# Mutations in a minibinder against the SD2-5 PAN domain

The target is the PAN domain of the G-type lectin S-receptor-like serine/threonine-protein kinase SD2-5 from Arabidopsis thaliana.

Target sequence: CKKTKDNATLPLQLVSAGDGVDYFALGYAPPFSKKTDLDSCKEFCHNNCSCLGLFFQNSSGNCFLFDYIGSFKTSGNGGSGFVSYIKIA

Starting binder sequence: GPLHLTPEEMREAERKPGFRADERAFGRDIARAVRSARTERELDRAYRRIWRRHEATMRRYYSGEALEAAYETYRSNAFFLWRIVRAAQ

Modelled complex:
């Protein structure tokens, strides 16, 4: 992973995965950040070389980052309380 | 119908020493395959190779039907994310 010294110029390469995905670890892993906003959550993921994606909860401002596959359910029907974004190459 | 790990099966696995590290190593291999596979067939082949490499380790945490559910859960998550990544490109 390569960070620019001008952190503000790289475009965010995140794609929405909707609100139908729930994260198993939400019950036992703390959020990466609390009381934040979605744009900041995206930025945290962008600046973290290991980040694969994020879950964000508007009601609390909780931001969760994940760096591997297998900690979430993909069978949700929406209404999980989270929106999710996936970092693309 | 798809097999999926239950919250109880996940909680049982998480209590065992080494689970978080072993799951992360497995899930990171899957994430690399999701980012590199160009077709569903390539992803499936890569996933089966990755599973075979990690299966002995996964048997420390899952057995019987739970092991089958683990195989299908991680595979389903991989394909879900892959389709989102491919549609964005």
């Amino acid at each position: 992973c390569k960070k620019t010294k001008d952190n503000a110029t790289l475009p965010l390469q995140l794609v929405s995965a909707g609100d139908g995905v729930d994260y198993f670890a939400l019950g036992y892993a703390p959020p990466f950040s609390k009381k934040t906003d979605l744009d900041s959550c995206k930025e945290f993921c962008h600046n973290n070389c290991s980040c694969l994606g994020l879950f964000f909860q508007n009601s609390s401002g909780n931001c969760f980052l994940f760096d591997y596959i297998g900690s979430f359910k993909t069978s949700g029907n929406g209404g999980s309380g989270f929106v999710s974004y996936i970092k693309i190459a | 119908g798809p097999l999926h790990l239950t919250p109880e099966e996940m909680r049982e696995a998480e209590r065992k020493p080494g689970f978080r590290a072993d799951e992360r190593a497995f899930g990171r291999d899957i994430a690399r395959a999701v980012r590199s596979a160009r077709t569903e067939r390539e992803l499936d082949r890569a996933y089966r190779r990755i599973w075979r490499r990690h299966e002995a380790t996964m048997r420390r945490y899952y057995s019987g039907e739970a092991l089958e559910a683990a195989y299908e859960t991680y595979r389903s998550n991989a394909f879900f994310l892959w389709r989102i990544v491919r549609a964005a490109q």

All structures and all changes in binding described here are computed predictions, and none has been confirmed by measurement.

Round 1. The binder is mutated from Glu23 to Gln and Arg24 to Ile, both in helix 2. Glu23 hydrogen-bonds to target Tyr68, and Arg24 forms a salt bridge with target Asp67. The variant ranks lower than the starting design, which remains the running best. The new side chains still touch these partners, but both polar links disappear, as does the salt bridge from binder Arg28 to target Asp67. Losing them without a polar replacement probably explains the decline.

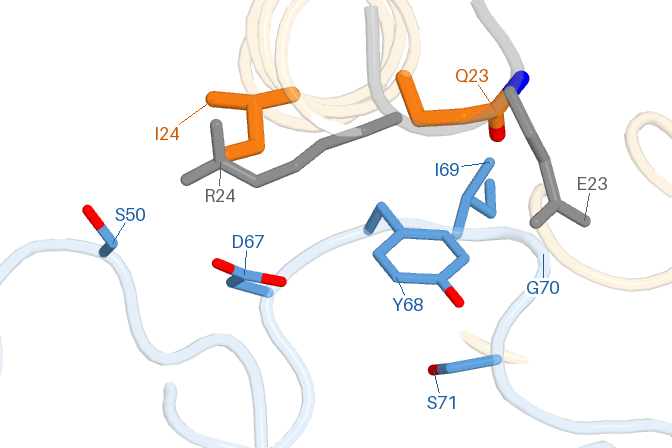
Glu23 to Gln and Arg24 to Ile near target Asp67 and Tyr68, with old side chains gray, new ones orange and target residues blue. In every panel, a dashed line is a polar contact in that particular model; the text goes by what most predictions agree on, which may be fewer bonds.

Round 2. The mutations are Gly27 to Arg, Ala31 to Met and Ser76 to His. Gly27 shares a backbone hydrogen bond with target Ile69, Ala31 rests against that residue, and Ser76 in helix 4 has no lasting contact. Predicted binding is weaker. Arg27 reaches target Leu52, Tyr68 and Ile69, Met31 stays on Ile69, and His76 bonds to target Thr74. However, the binder shifts and loses its salt bridges to target Asp67, suggesting that the added bulk displaces helix 2.

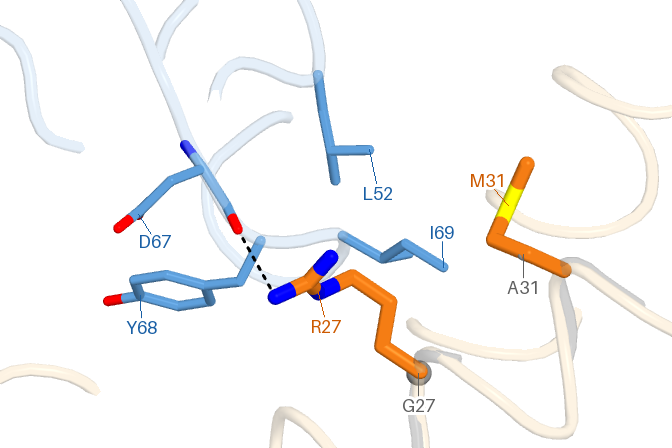
Gly27 to Arg and Ala31 to Met near target Leu52, Asp67, Tyr68 and Ile69, with the old binder overlaid on the new pose.

Round 3. This round combines Arg24 to Ile, Ala31 to Asp and Asn77 to Asp. Arg24 pairs with target Asp67, Ala31 touches target Ile69, and Asn77 in helix 4 bonds to the backbone of target Phe72. The design comes out ahead in the prediction and becomes the running best. In a shifted pose, Ile24 lies against target Tyr68 and Asp31 hydrogen-bonds to the backbone of target Ile69. Asp77 touches target Lys73 and bonds to both backbone and side chain of target Thr74. Short carboxylates plausibly suit the exposed amide groups of this loop, though no mutation can be credited individually.

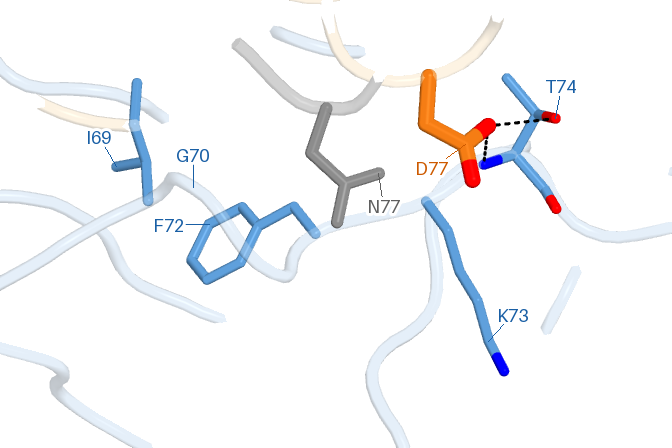
Asn77 to Asp beside target Phe72, Lys73 and Thr74.

Round 4. Glu23 to Asp is tried with Glu55 to Arg in helix 3 and Trp82 to Tyr in helix 4. Only Glu23 steadily contacts the target, at Phe24 and Ser71. The combination probably ranks lower and is dropped. Asp23 keeps the hydrogen bonds to target Ser71 but leaves Phe24, while Arg55 and Tyr82 stay off the interface. Any cost could come from lost packing or from effects within the binder.

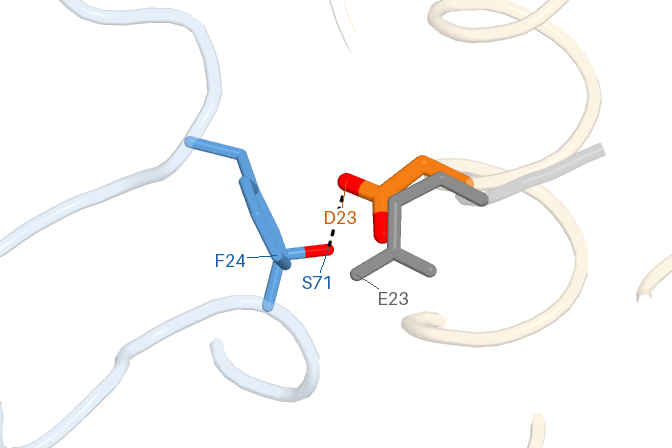
Glu23 to Asp beside target Phe24 and Ser71.

Round 5. The mutations are Gly27 to Ser, Asp77 to Gln and Leu81 to Trp. Gly27 grazes the target loop around Gly70, Asp77 bonds to target Thr74, and Leu81 in helix 4 covers target Gly70 and Phe72. Predicted binding is far weaker. Ser27 bonds to target Ser71, Gln77 bonds to the target backbone, and Trp81 spreads over target Ala17, Val21, Ile69, Phe72 and Ile86. Helix 2 nevertheless loses contacts elsewhere, so the larger side chains may crowd a close fit.

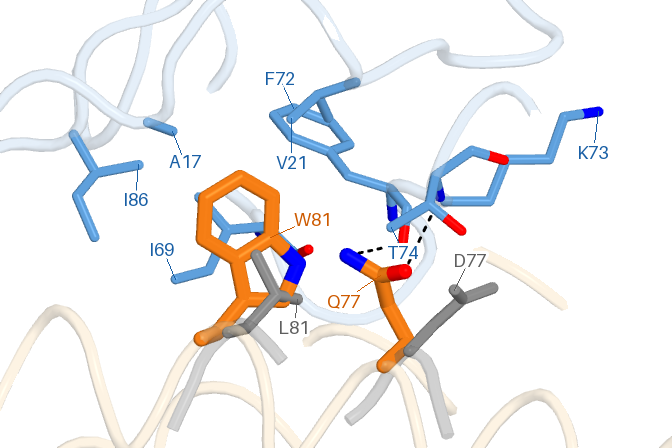
Leu81 to Trp and Asp77 to Gln with target Val21, Ile69, Phe72, Thr74 and Ile86.

Round 6. Tyr74 to Phe and Trp82 to Tyr alter helix 4 residues that have no stable target contact. The pair probably comes out behind in the prediction. Neither new ring engages the target, and binder Glu23 loses its backbone hydrogen bond to target Ser71. Any effect is presumably indirect.

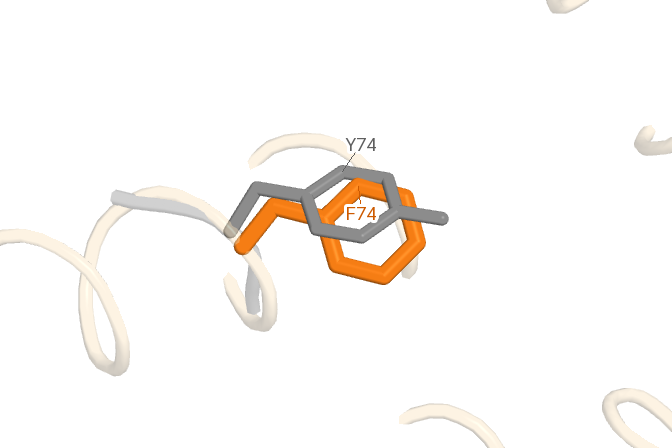
Tyr74 to Phe, with no target residue close enough to draw.

Round 7. Helix 2 receives Glu23 to Lys and Arg28 to Trp. Glu23 contacts target Phe24 and Ser71, while Arg28 forms a salt bridge with target Asp67 and leans on Tyr68. Predicted binding is about the same, and the running best stands. Lys23 retains the Phe24 contact and the backbone bond to Ser71, and Trp28 lies across target Asp67 and Tyr68. The broad indole ring may make up for the missing salt bridge.

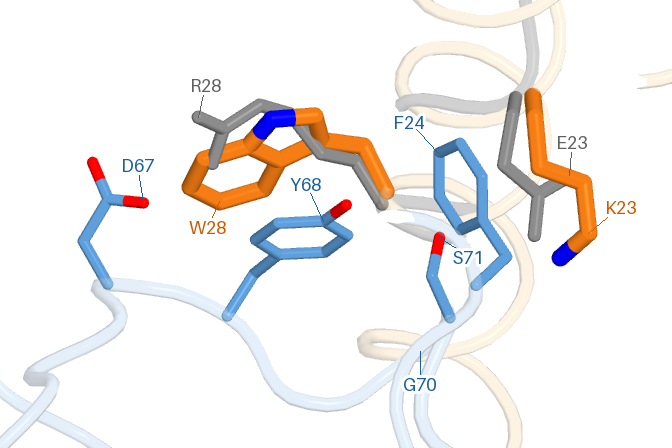
Glu23 to Lys and Arg28 to Trp with target Phe24, Asp67, Tyr68 and Ser71.

Round 8. Gly27 to Thr is paired with Asp31 to Met. Gly27 lightly brushes target Tyr68, Gly70 and Ser71, and Asp31 bonds to the backbone of target Ile69. The pair is predicted to be harmful. Thr27 now bonds to that backbone, Met31 meets target Leu52, and the binder moves, giving up several contacts with target Phe24 and Tyr28. As in round 2, larger residues at these positions appear to unseat helix 2.

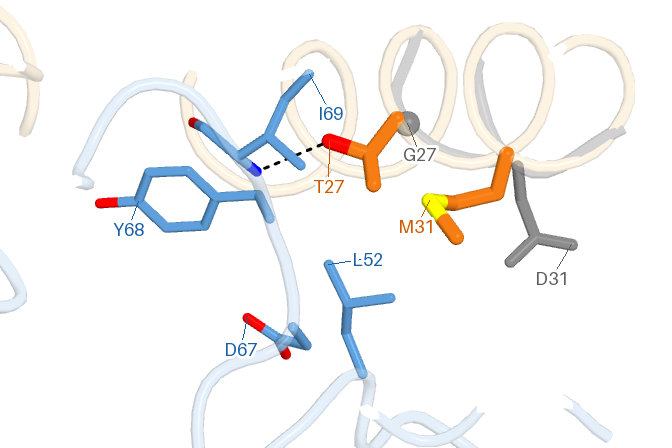
Gly27 to Thr and Asp31 to Met near target Leu52, Tyr68 and Ile69, with the old binder overlaid on the new pose.

Round 9. The mutations are Met10 to Asp, Glu23 to Trp and Ala88 to Tyr. Met10 in helix 1 skims target Lys73, Glu23 bonds to target Ser71, and Ala88 at the end of helix 4 meets target Val15 and Ile88. This variant ranks far lower. Asp10 has no steady partner, and Trp23 touches target Phe24 but loses the bonds to Ser71. Tyr88 keeps its neighbors, while binder Val85 parts from target Ile88. Lost hydrogen bonds and the bulk of the rings may both contribute.

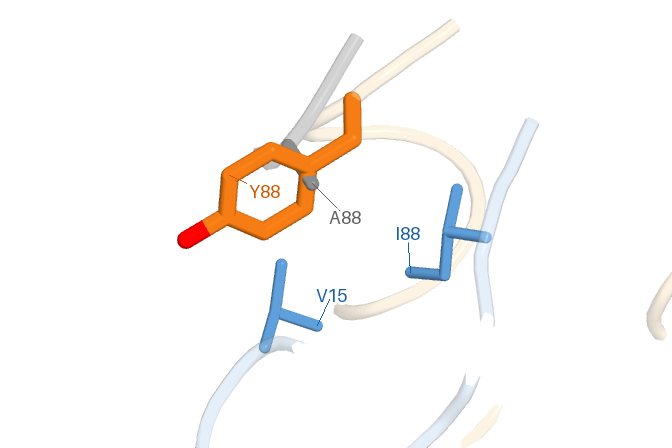
Ala88 to Tyr beside target Val15 and Ile88.

Round 10. Glu23 to Met and Ile24 to Val accompany Gln89 to Trp. Glu23 contacts target Phe24 and Ser71, Ile24 rests on target Tyr68, and the terminal Gln89 just reaches target Ile88 and Ala89. The design falls far behind in the prediction. Val24 stays on Tyr68 and Trp89 lies against Ala89, but Met23 loses the side-chain hydrogen bond to Ser71. Round 7 tolerates that loss, so it seems insufficient to explain such a large drop.

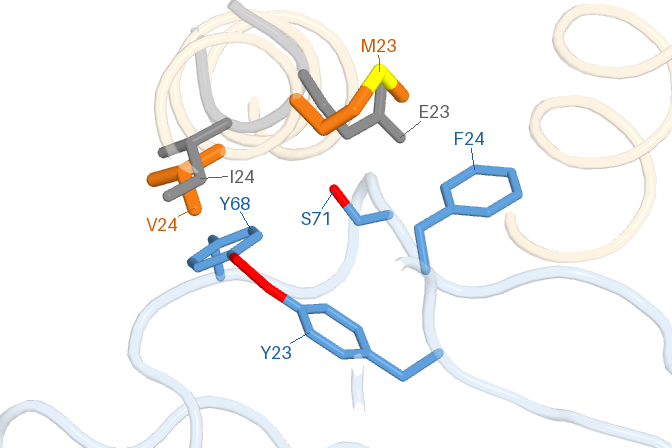
Glu23 to Met and Ile24 to Val with target Tyr23, Phe24, Tyr68 and Ser71.

Round 11. The mutations are Ile24 to Met and Asp31 to Thr. Both old residues touch target Tyr68, and Asp31 also bonds to the backbone of target Ile69. Predicted binding is much weaker. Met24 keeps the Tyr68 contact, and Thr31 keeps the backbone bond while trading Tyr68 for target Leu52. The pose changes and other helix 2 contacts with the target loop vanish, suggesting that side-chain shape matters alongside hydrogen bonding.

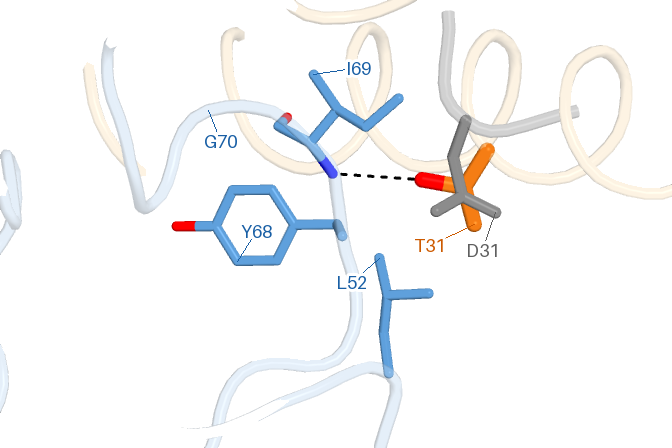
Asp31 to Thr near target Leu52, Tyr68, Ile69 and Gly70.

Round 12. This round combines Met10 to Glu, Ile24 to Gln and Ile84 to Val. Met10 grazes target Lys73, Ile24 touches target Tyr68, and Ile84 in helix 4 sits against target Ala17 and Ile86. The set is predicted to be harmless but brings no gain and is not kept. Glu10 touches target Phe24 and forms a salt bridge with Lys73, Gln24 remains on Tyr68, and Val84 makes only glancing contacts. Gains and losses may cancel.

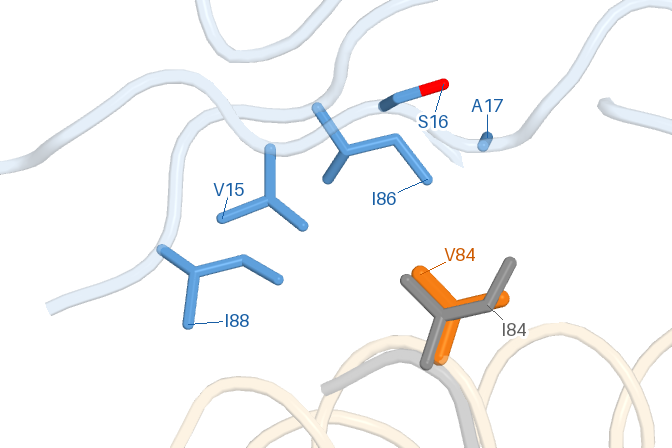
Ile84 to Val near target Ser16, Ala17, Ile86 and Ile88.

Round 13. Glu23 to Asp is paired with Arg35 to Phe, also in helix 2. Glu23 contacts target Phe24 and Ser71, while Arg35 touches target Leu52 and bonds to the backbone of target Lys87. The design ranks higher and becomes the running best. Asp23 holds Phe24 and the backbone bond to Ser71, Phe35 settles against target Ile69, and binder Asp31 gains a bond to the backbone of target Gly70. Covering the hydrophobic Ile69 with a ring is a plausible benefit, although the mutations are not tested separately.

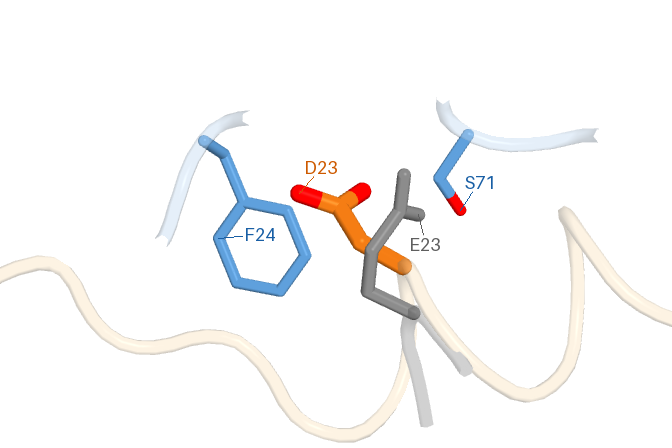
Glu23 to Asp with target Phe24 and Ser71.

Round 14. The mutations are Ser63 to Glu and Ile84 to Val. Ser63 lies in a binder loop with no lasting target contact, and Ile84 meets target Ala17 and Ile86. The pair is predicted to be very harmful. Glu63 finds no partner, Val84 only skims the target, and binder Asp23 leaves target Phe24. Similarly loose Val84 packing is tolerated in round 12, so Glu63 may contribute, but the contacts do not show how.

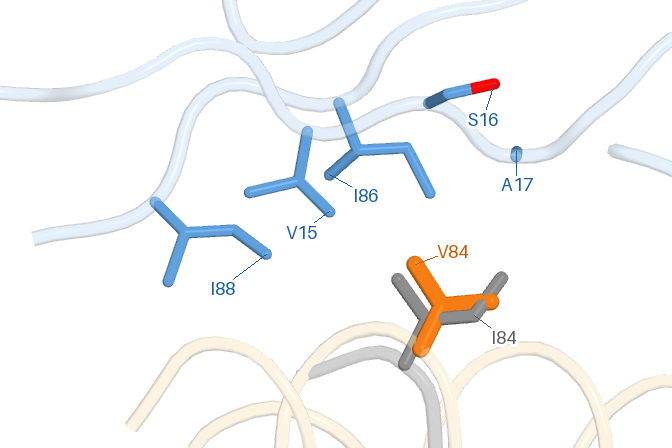
Ile84 to Val near target Val15, Ala17, Ile86 and Ile88.

Round 15. Leu3 to Pro and His4 to Leu, in the N-terminal loop, join Phe35 to Leu. Leu3 shares a backbone hydrogen bond with target Leu65 and touches target Phe66, His4 has no steady contact, and Phe35 covers target Ile69. The variant ranks far lower. None of the new residues holds the target, and the binder shifts. Proline cannot donate a backbone hydrogen bond and leucine has less reach than phenylalanine, either of which could matter.

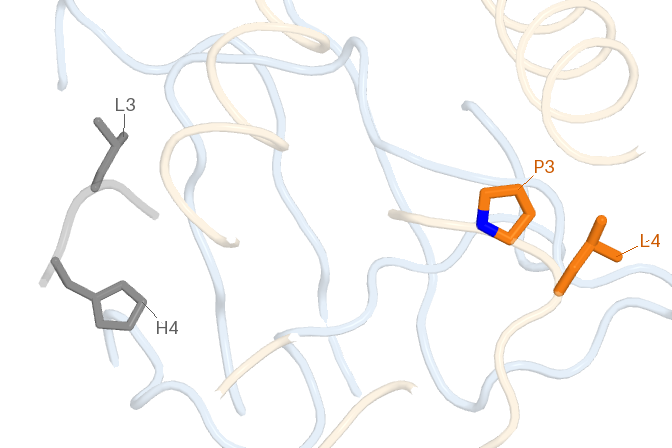
Leu3 to Pro and His4 to Leu, with the old binder overlaid on the new pose and no target residue close enough to draw.

Round 16. Asp23 to Glu is tried with Ala66 to Lys and Val85 to Ile in helix 4. Asp23 contacts target Phe24 and Ser71, Ala66 is off the interface, and Val85 touches target Ile88. Predicted binding is probably weaker. Glu23 adds a salt bridge to target Lys73, Lys66 has no partner, and Ile85 stays on Ile88. Binder Leu81 loses target Phe72, which may offset the new charge pair.

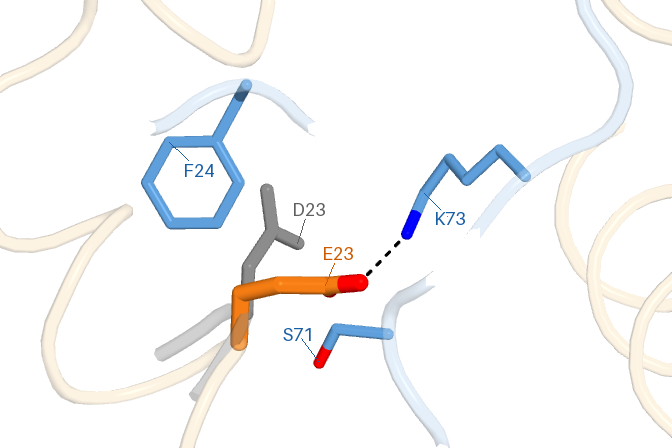
Asp23 to Glu with target Phe24, Ser71 and Lys73.

Round 17. Helix 4 receives Ser76 to Glu and Ile84 to Val. Ser76 has no stable target contact, and Ile84 rests on target Ala17 and Ile86. The design comes out ahead in the prediction and becomes the running best. Val84 keeps both partners this time, while Glu76 makes no steady contact. Binder Asp23 gains packing against target Tyr23, and the backbone of binder Gly27 bonds to target Ser71. Helix 2 may be better seated, but the mixed results with Val84 suggest that its effect depends on the accompanying mutations.

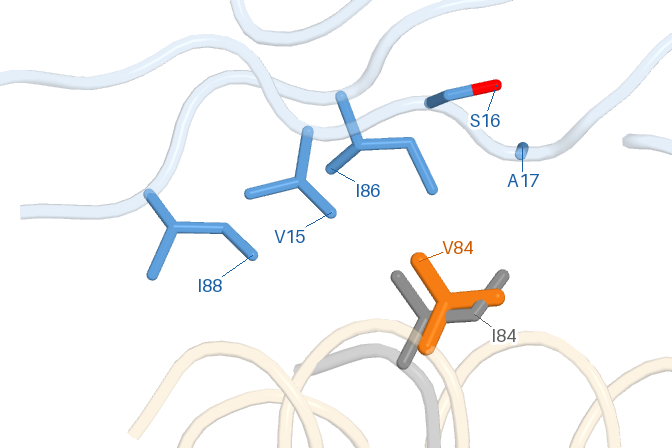
Ile84 to Val beside target Val15, Ala17 and Ile86.

Round 18. The mutations are Met10 to Gln, Asp23 to Gln and Tyr74 to His. Met10 and Tyr74 both touch target Lys73, and Asp23 hydrogen-bonds to target Tyr23 and Ser71. Predicted binding is far weaker. Gln23 keeps target Phe24 and the backbone bond to Ser71 but loses the side-chain bonds. Gln10 scarcely reaches Lys73, and His74 loses contact. The decline probably reflects loosening at both sites.

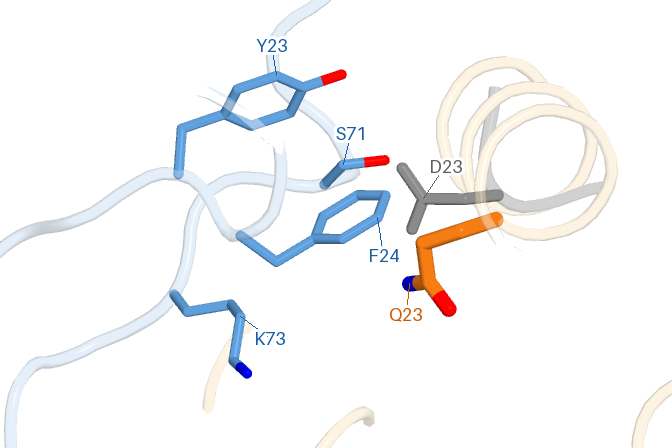
Asp23 to Gln with target Tyr23, Phe24, Ser71 and Lys73.

Round 19. Phe79 to Leu and Arg86 to Ala change helix 4 residues with no steady target contact. The variant comes out far behind in the prediction. The new residues also stay off the target, yet binder Met10 loses target Lys73, and binder Glu14 and Arg20 lose target Phe24. The old side chains may support the binder's fold, although the contacts cannot establish this.

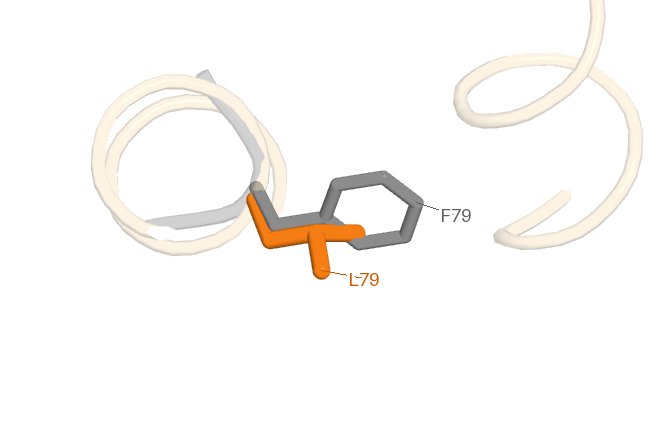
Phe79 to Leu, with no target residue close enough to draw.

The best design overall comes from round 17. It ranks far higher than the start and has a confidently predicted interface. It carries Glu23 to Asp, Arg24 to Ile, Ala31 to Asp, Arg35 to Phe, Ser76 to Glu, Asn77 to Asp and Ile84 to Val.

Final binder sequence: GPLHLTPEEMREAERKPGFRADDIAFGRDIDRAVFSARTERELDRAYRRIWRRHEATMRRYYSGEALEAAYETYREDAFFLWRVVRAAQ

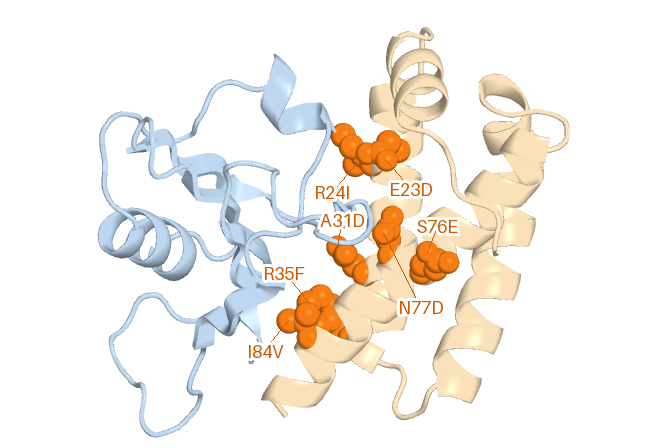
The final complex, with the target pale blue, the binder pale orange and side chains that differ from the start as orange spheres.

The predictions favor a binder whose helices 2 and 4 hold the target loop from Asp67 to Thr74 with short hydrogen-bonding side chains. Binder Asp23 engages target Ser71 and nearby Tyr23, Asp31 meets the target backbone at Ile69 and Gly70, and Asp77 bonds to target Thr74. Glycine at binder position 27 appears to allow this close approach.

Around these bonds, the predictions favor hydrophobic packing: binder Ile24 on target Tyr68, Phe35 on target Ile69, and Phe19 on target Phe24. Along helix 4, Phe80 and Leu81 cover target Val21 and Gly70, and the small Val84, Val85 and Ala88 meet the target strands at Val15, Ala17, Ile86 and Ile88. Binder Arg28 pairs with target Asp67, although a variant with tryptophan there ranks about the same.

The predictions disfavor designs that enlarge binder positions 27, 81 or 88, replace the three aspartates, or shrink Phe35, and changes outside the interface, as at Phe79 and Arg86, can also be costly. Because every round combines mutations, these preferences at single positions remain inferences.